# Interface mutations in a minibinder against a bovine Mth938 domain-containing protein

Target, the Mth938 domain-containing protein of Bos taurus: MSSPEIASLSWGQMKVQGSTKIYKDCKVWPGGSRDWDWRETGTEHSPGVQPADVEEVVEKGVQILVIGRGMSEALKVPPSTVEYLKKKGIDVRVLQTEQAVKEYNALATQGIRVGGVFHSTC

Starting minibinder, 72 residues: GLTNAQGREIHRRLKAYADGKSPLQVLRFLKREFRAAGVPFRKDDFEDFVDALDLVRFAGVADSPAFLKEFQ

Co-folded model of the target and the binder:
Amino acid sequence: MSSPEIASLSWGQMKVQGSTKIYKDCKVWPGGSRDWDWRETGTEHSPGVQPADVEEVVEKGVQILVIGRGMSEALKVPPSTVEYLKKKGIDVRVLQTEQAVKEYNALATQGIRVGGVFHSTC
Amino acid sequence: GLTNAQGREIHRRLKAYADGKSPLQVLRFLKREFRAAGVPFRKDDFEDFVDALDLVRFAGVADSPAFLKEFQ
């Protein structure tokens, strides 16, 4: 399964190839996407993205995981989450969400098994 | 919805505004900002911007009776 392209990004709205949903926060992996619901894990802007938030994408089998930390970069990504990904052998890219989408799409177009979690507001 | 520039500017202005303000003042500030942008203001928008402030005094505010009345 190839990584779907992120078709559009604006404040609070993302569309992903192959999905009819408009996401505010989304998880994306080779072959799929879904809402990233912070209530499932108890995630908040601080201390930020938890290993539990990325685990589903990791389990789909990715070489690179891109984290979009918000349009104004308010979402923190603590060292524990980065270390979790490194221990799984996954290259992690943590970026402002506009840049994260550009990086993700470039990797997907190259045929790399790239996944991501993206926050499209603060 | 908001443009990226509008969202970033509202977040910036909110950070400057919020010092010494009550949760209801912050809610009303955000309502005015969204209205000026021509964008509907929803409970989720309030929660997003306030969570990004990371201020202890706003914990649980979104579910308080006074806050809920502001969306009626």

The site consists largely of target loops, which the starting binder meets with two helices. On helix 1, binder N4, R8 and H11 engage a patch formed by target W11, M71, S72, E98 and C122, while L2, in the preceding binder loop, rests on target W11. On helix 3, binder D48, F49, D51 and A52 face target K24, W11, E44, H45 and C122. Just beyond that helix, binder D54 hydrogen-bonds to target S46.

All structures and outcomes here are computational predictions, untested by experiment. Each mutant is built from and compared with the template, meaning the best design up to that point.

## The contact faces of helices 1 and 3

L2I+H11L is predicted to be deleterious. In the N-terminal loop, I2 lies against target W11 as leucine does. On helix 1, L11 still touches target C122 but gives up the histidine's hydrogen bond and packing with target S72. Elsewhere, binder D54 leaves target S46, and binder D48 gains a hydrogen bond to target T121. The leucine side chain cannot bond to a serine hydroxyl, which may account for the decline, although neither mutation is tested alone.

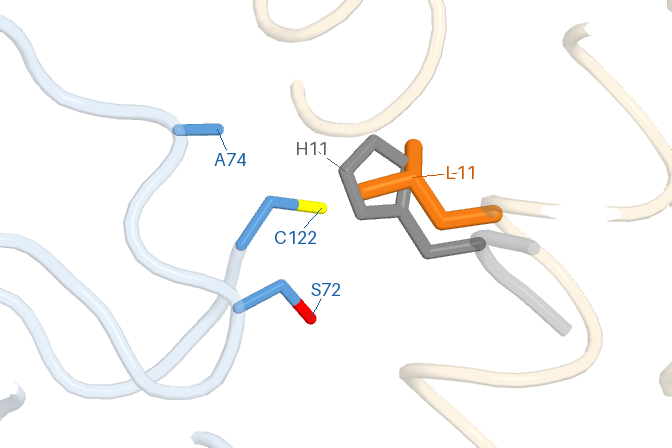
H11L beside target S72, A74 and C122, with the old side chain in gray, the new one in orange and target residues in blue. Dashes in these pictures mark polar contacts in a single prediction; the discussion ignores those that don't recur across predictions.

D48E+F49V scores far below the template. In the template, these helix 3 residues supply a salt bridge from D48 to target K24 and aromatic packing of F49 against target W11 and C122. The mutant cannot be placed reliably on the target, so its contacts are unknown. Glutamate keeps the charge but extends its reach, and valine is much smaller than phenylalanine; either could upset the fit.

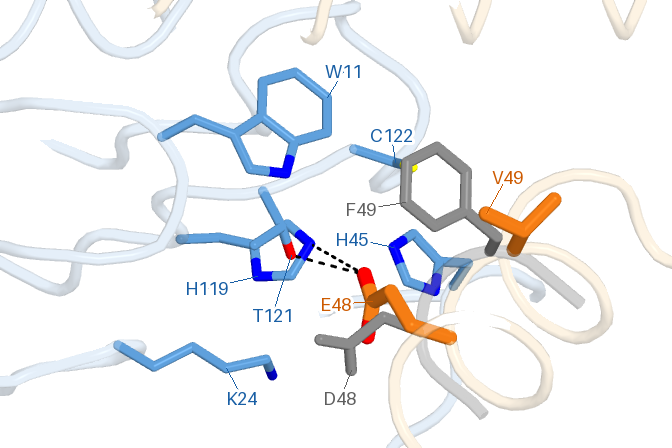
D48E+F49V with target W11, K24, H45, H119, T121 and C122.

With G7L+D48T, predicted binding is greatly reduced, and the binding mode is again uncertain. Binder G7, on helix 1, only grazes target W11 in the template, but there may be little room there for a leucine. Threonine at position 48 also lacks the charge that pairs with target K24. The two effects cannot be separated.

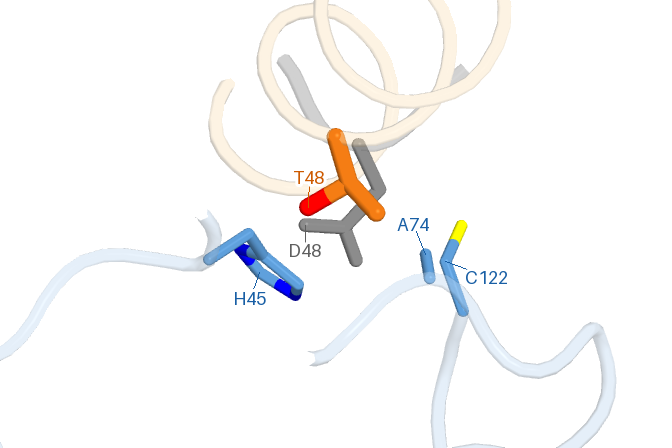
D48T with target H45, A74 and C122, the old binder superimposed on the new pose.

D48A+D63E underperforms the template in silico. A48 touches target T121 in place of the salt bridge and packing with target K24, and contacts near target E44 and H45 rearrange. Binder position 63 lies in a loop and has no persistent target contact with either side chain, which makes the lost salt bridge the likelier cause.

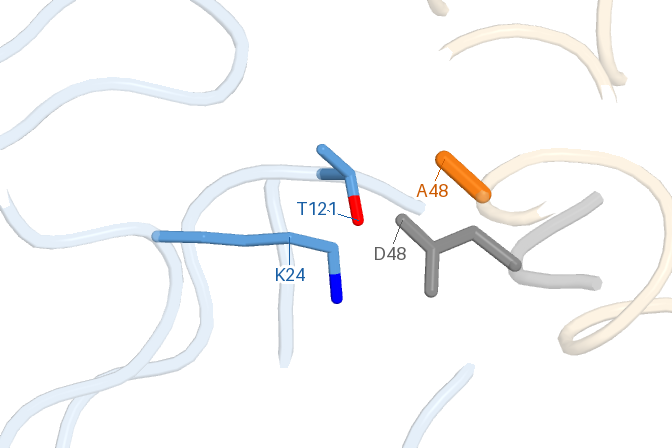
D48A with target K24 and T121.

L2W+D51Y is predicted to be strongly deleterious. In the template, L2 lies on target W11, while D51 hydrogen-bonds to target H45 and sits against target E44. No dependable complex emerges for the mutant. Large aromatic rings may crowd one or both positions, but there are no reliable new contacts to show which.

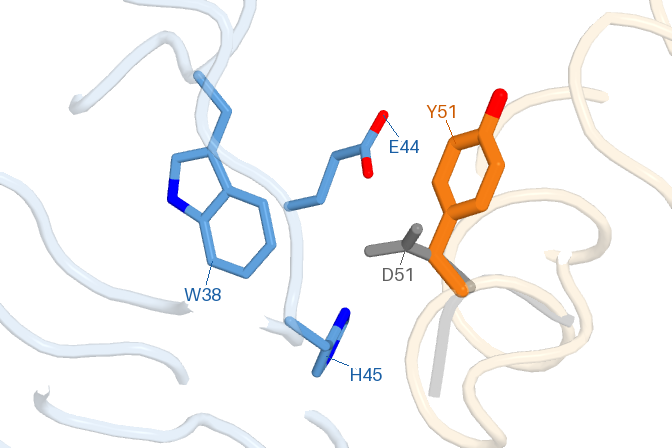
D51Y with target W38, E44 and H45.

G7W scores far below the template. Where glycine has only a glancing contact with target W11, the indole packs against target W11, S72 and C122, and the binder shifts. Binder N4 loses its hydrogen bonds to target E98 and the target W11 backbone, along with its packing on target M71, and bonds instead to target S72 and the M71 backbone. Glycine appears to let helix 1 sit close to the target, and the added packing does not seem to repay the displacement. G7L+D48T is consistent with this reading.

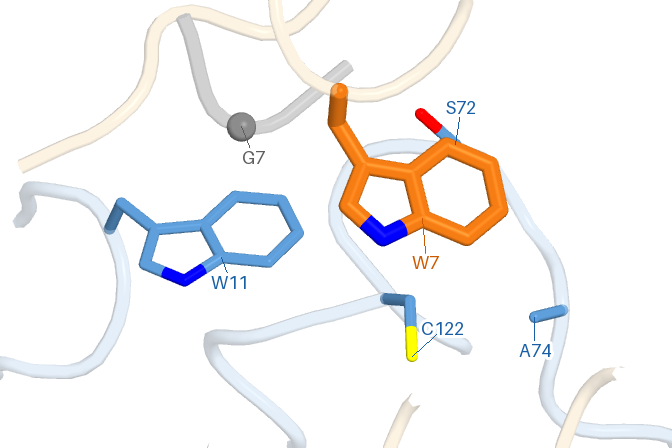
G7W with target W11, S72, A74 and C122.

## Helix 4

K69R leaves predicted binding essentially unchanged. Neither lysine nor arginine engages the target consistently from this position, and the positive charge is conserved. The starting design remains the template.

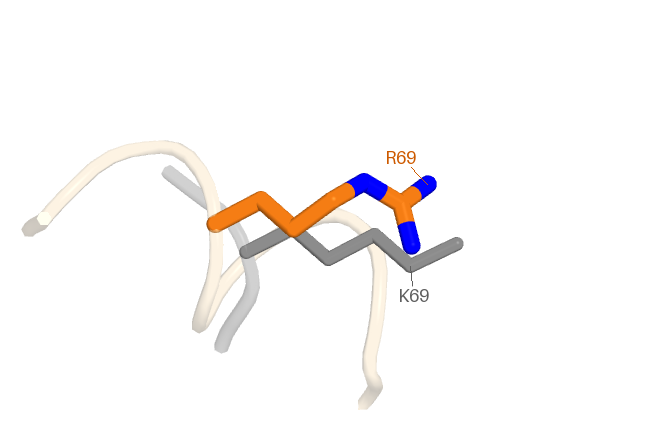
K69R, with no target residue near enough to be drawn.

## Helix 1, the end of helix 3 and the following loop

R8Y+A52H greatly reduces predicted binding. In the template, R8 forms a salt bridge with target E98 and lies along target M71 and S72, while A52 fits against target H45 and C122. The mutant has no well-defined placement. Tyrosine cannot replace the ion pair, and histidine may be too large for the space that alanine occupies; either or both could be responsible.

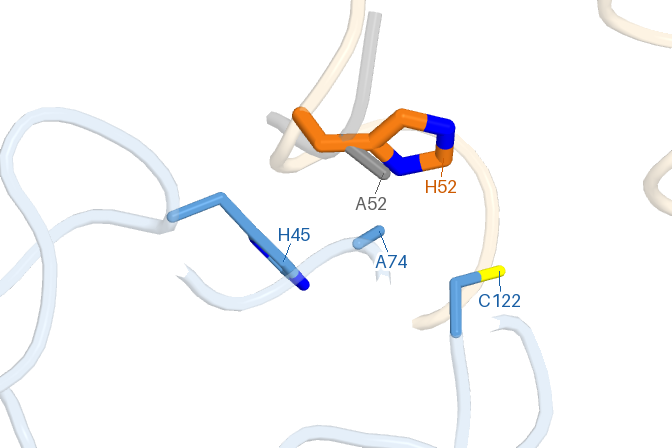
A52H with target H45, A74 and C122.

D51L is predicted to be beneficial and becomes the template. The aspartate hydrogen-bonds to target H45 but holds a negative charge close to target E44. Leucine removes that charge and bonds to H45 through its own backbone. Binder N4 also gains packing on target E98, while binder D54 loses its contacts with target S46. Relief of repulsion, or of the cost of partly burying a carboxylate, plausibly outweighs the lost bonds. D51Y also removes the charge, so its earlier result may reflect the ring's bulk or the accompanying L2W.

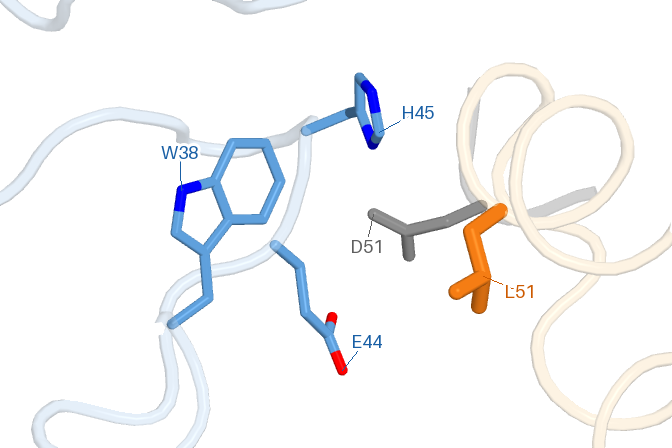
D51L with target W38, E44 and H45.

L55P+V56D outperforms the D51L template in silico, and both loop mutations are carried forward. L55 has no lasting target contact, whereas P55 brushes target E44. D56 replaces valine's marginal contact with E44 by a nearby like charge, and the backbone hydrogen bond from binder L51 to target H45 disappears. These contacts do not explain the gain. Proline may stiffen the loop, and aspartate may suit an exposed position, but neither mutation is isolated.

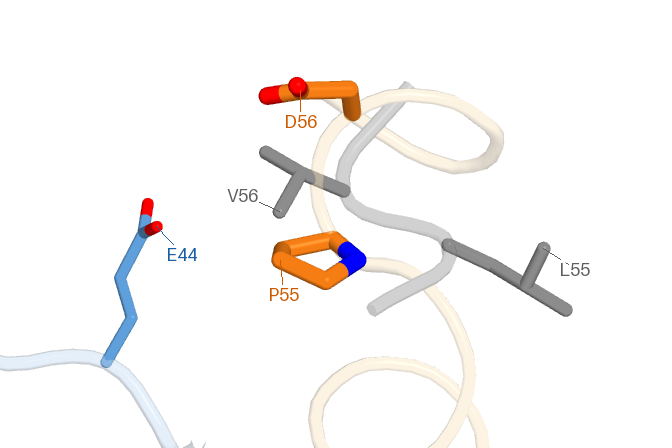
L55P+V56D with target E44.

H11W, on binder helix 1, is predicted to be neutral and is not retained. The tryptophan keeps the packing on target S72 and C122 and reaches target A74, but loses the hydrogen bond to S72. Binder P55 settles against target E44, while packing is lost between binder N4 and target E98 and between binder R8 and target M71. The broader ring may compensate for the missing bond in a way that leucine, in L2I+H11L, does not.

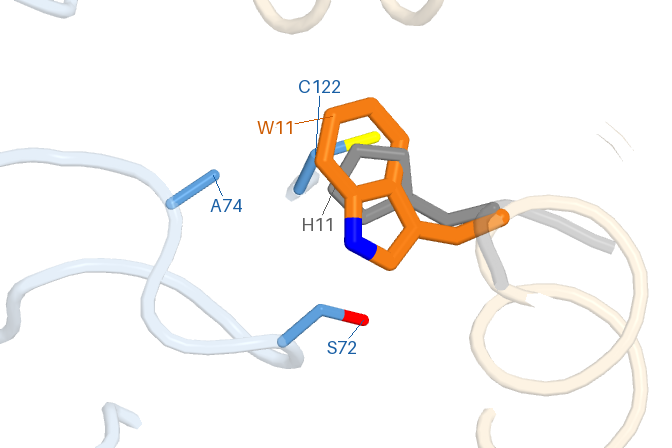
Binder H11W with target S72, A74 and C122.

## The N-terminus and helix 3

With G1Q+L51R, predicted binding is slightly improved, and this mutant becomes the template. Unlike glycine, which has no regular partner, Q1 hydrogen-bonds to target S10 and the target W11 backbone and lies against target Q13. L51 only skims target H45 in the preceding template, whereas R51 packs against both target W38 and H45. Arginine's long chain and flat guanidinium group suit aromatic neighbours, although this pair alone does not reveal which mutation helps.

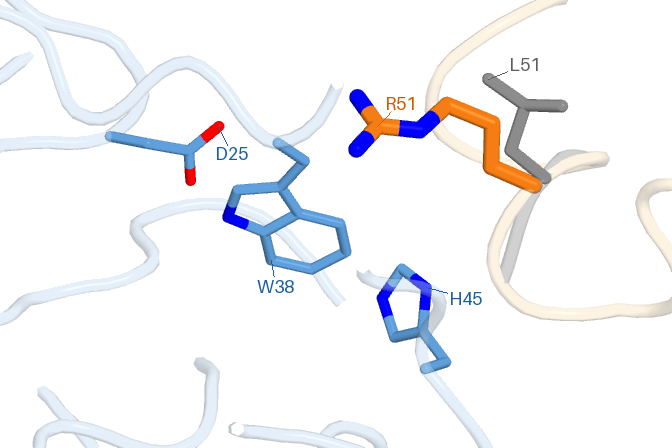
L51R with target D25, W38 and H45.

The reversion Q1G scores about level with the template, which keeps Q1. The contacts of position 1 with target S10, W11 and Q13 vanish, as does the packing of binder R51 on target W38. These interactions therefore seem to contribute little. R51 becomes the likelier source of the preceding gain, though so small a difference leaves the attribution tentative.

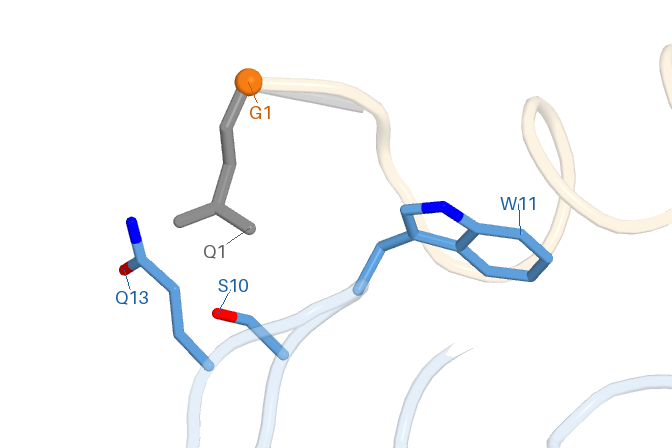
Q1G with target S10, W11 and Q13.

F49L+A52Y underperforms in silico by a wide margin. L49 scarcely reaches target W11 and C122, both of which phenylalanine packs against. Y52 keeps alanine's contacts with target H45 and C122 and adds target A74. A new salt bridge from binder D44 to target K24, a hydrogen bond from binder Q1 to target Q13 and the separation of binder D56 from target E44 do not offset the loss. Weakened aromatic packing at 49 and excess bulk at 52 are both plausible causes, and each fits an earlier double mutant.

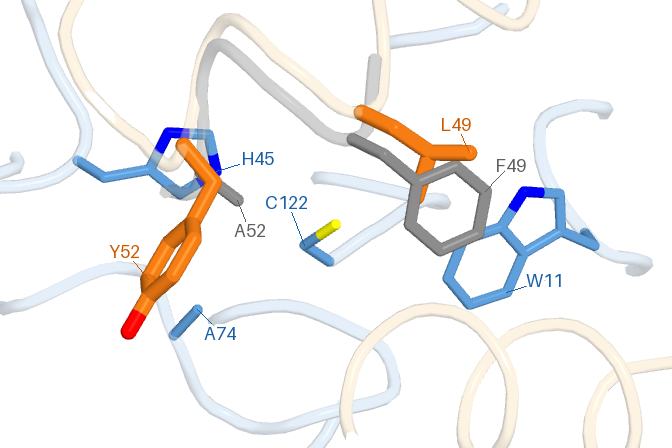
F49L+A52Y with target W11, H45, A74 and C122.

## The whole interface

The best design carries G1Q+D51R+L55P+V56D. It scores far above the starting design, and its interface is predicted with confidence.

Final sequence: QLTNAQGREIHRRLKAYADGKSPLQVLRFLKREFRAAGVPFRKDDFEDFVRALDPDRFAGVADSPAFLKEFQ

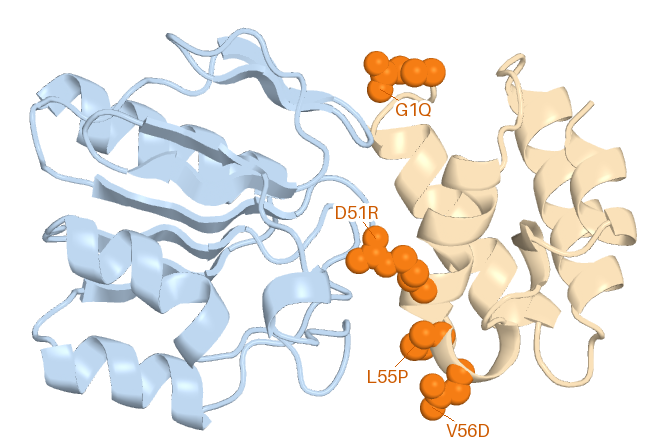
The final complex, with the target in pale blue, the binder in pale orange and side chains that differ from the start as orange spheres.

The predictions favor a binder whose helix 1 sits close to the target, with glycine at position 7 and N4 hydrogen-bonded to target E98 and the target W11 backbone. Binder R8 supplies a positive partner for E98, and position 11 accepts histidine or tryptophan against target S72 and C122. On helix 3, the favored pattern is aspartate at 48 for target K24, an aromatic ring at 49 for target W11 and C122, and a small residue at 52. The evidence for positions 8, 48, 49 and 52 comes only from double mutants.

Near target E44 and H45, the predictions prefer leucine or arginine to aspartate at binder position 51, and favor P55 together with D56 in the following loop. Positions 1 and 69 are indifferent to the substitutions examined. The predictions argue against bulk at position 7 and, less directly, against enlarging position 52, shrinking position 49, pairing large aromatics at 2 and 51, or removing the salt bridges to target K24 and E98.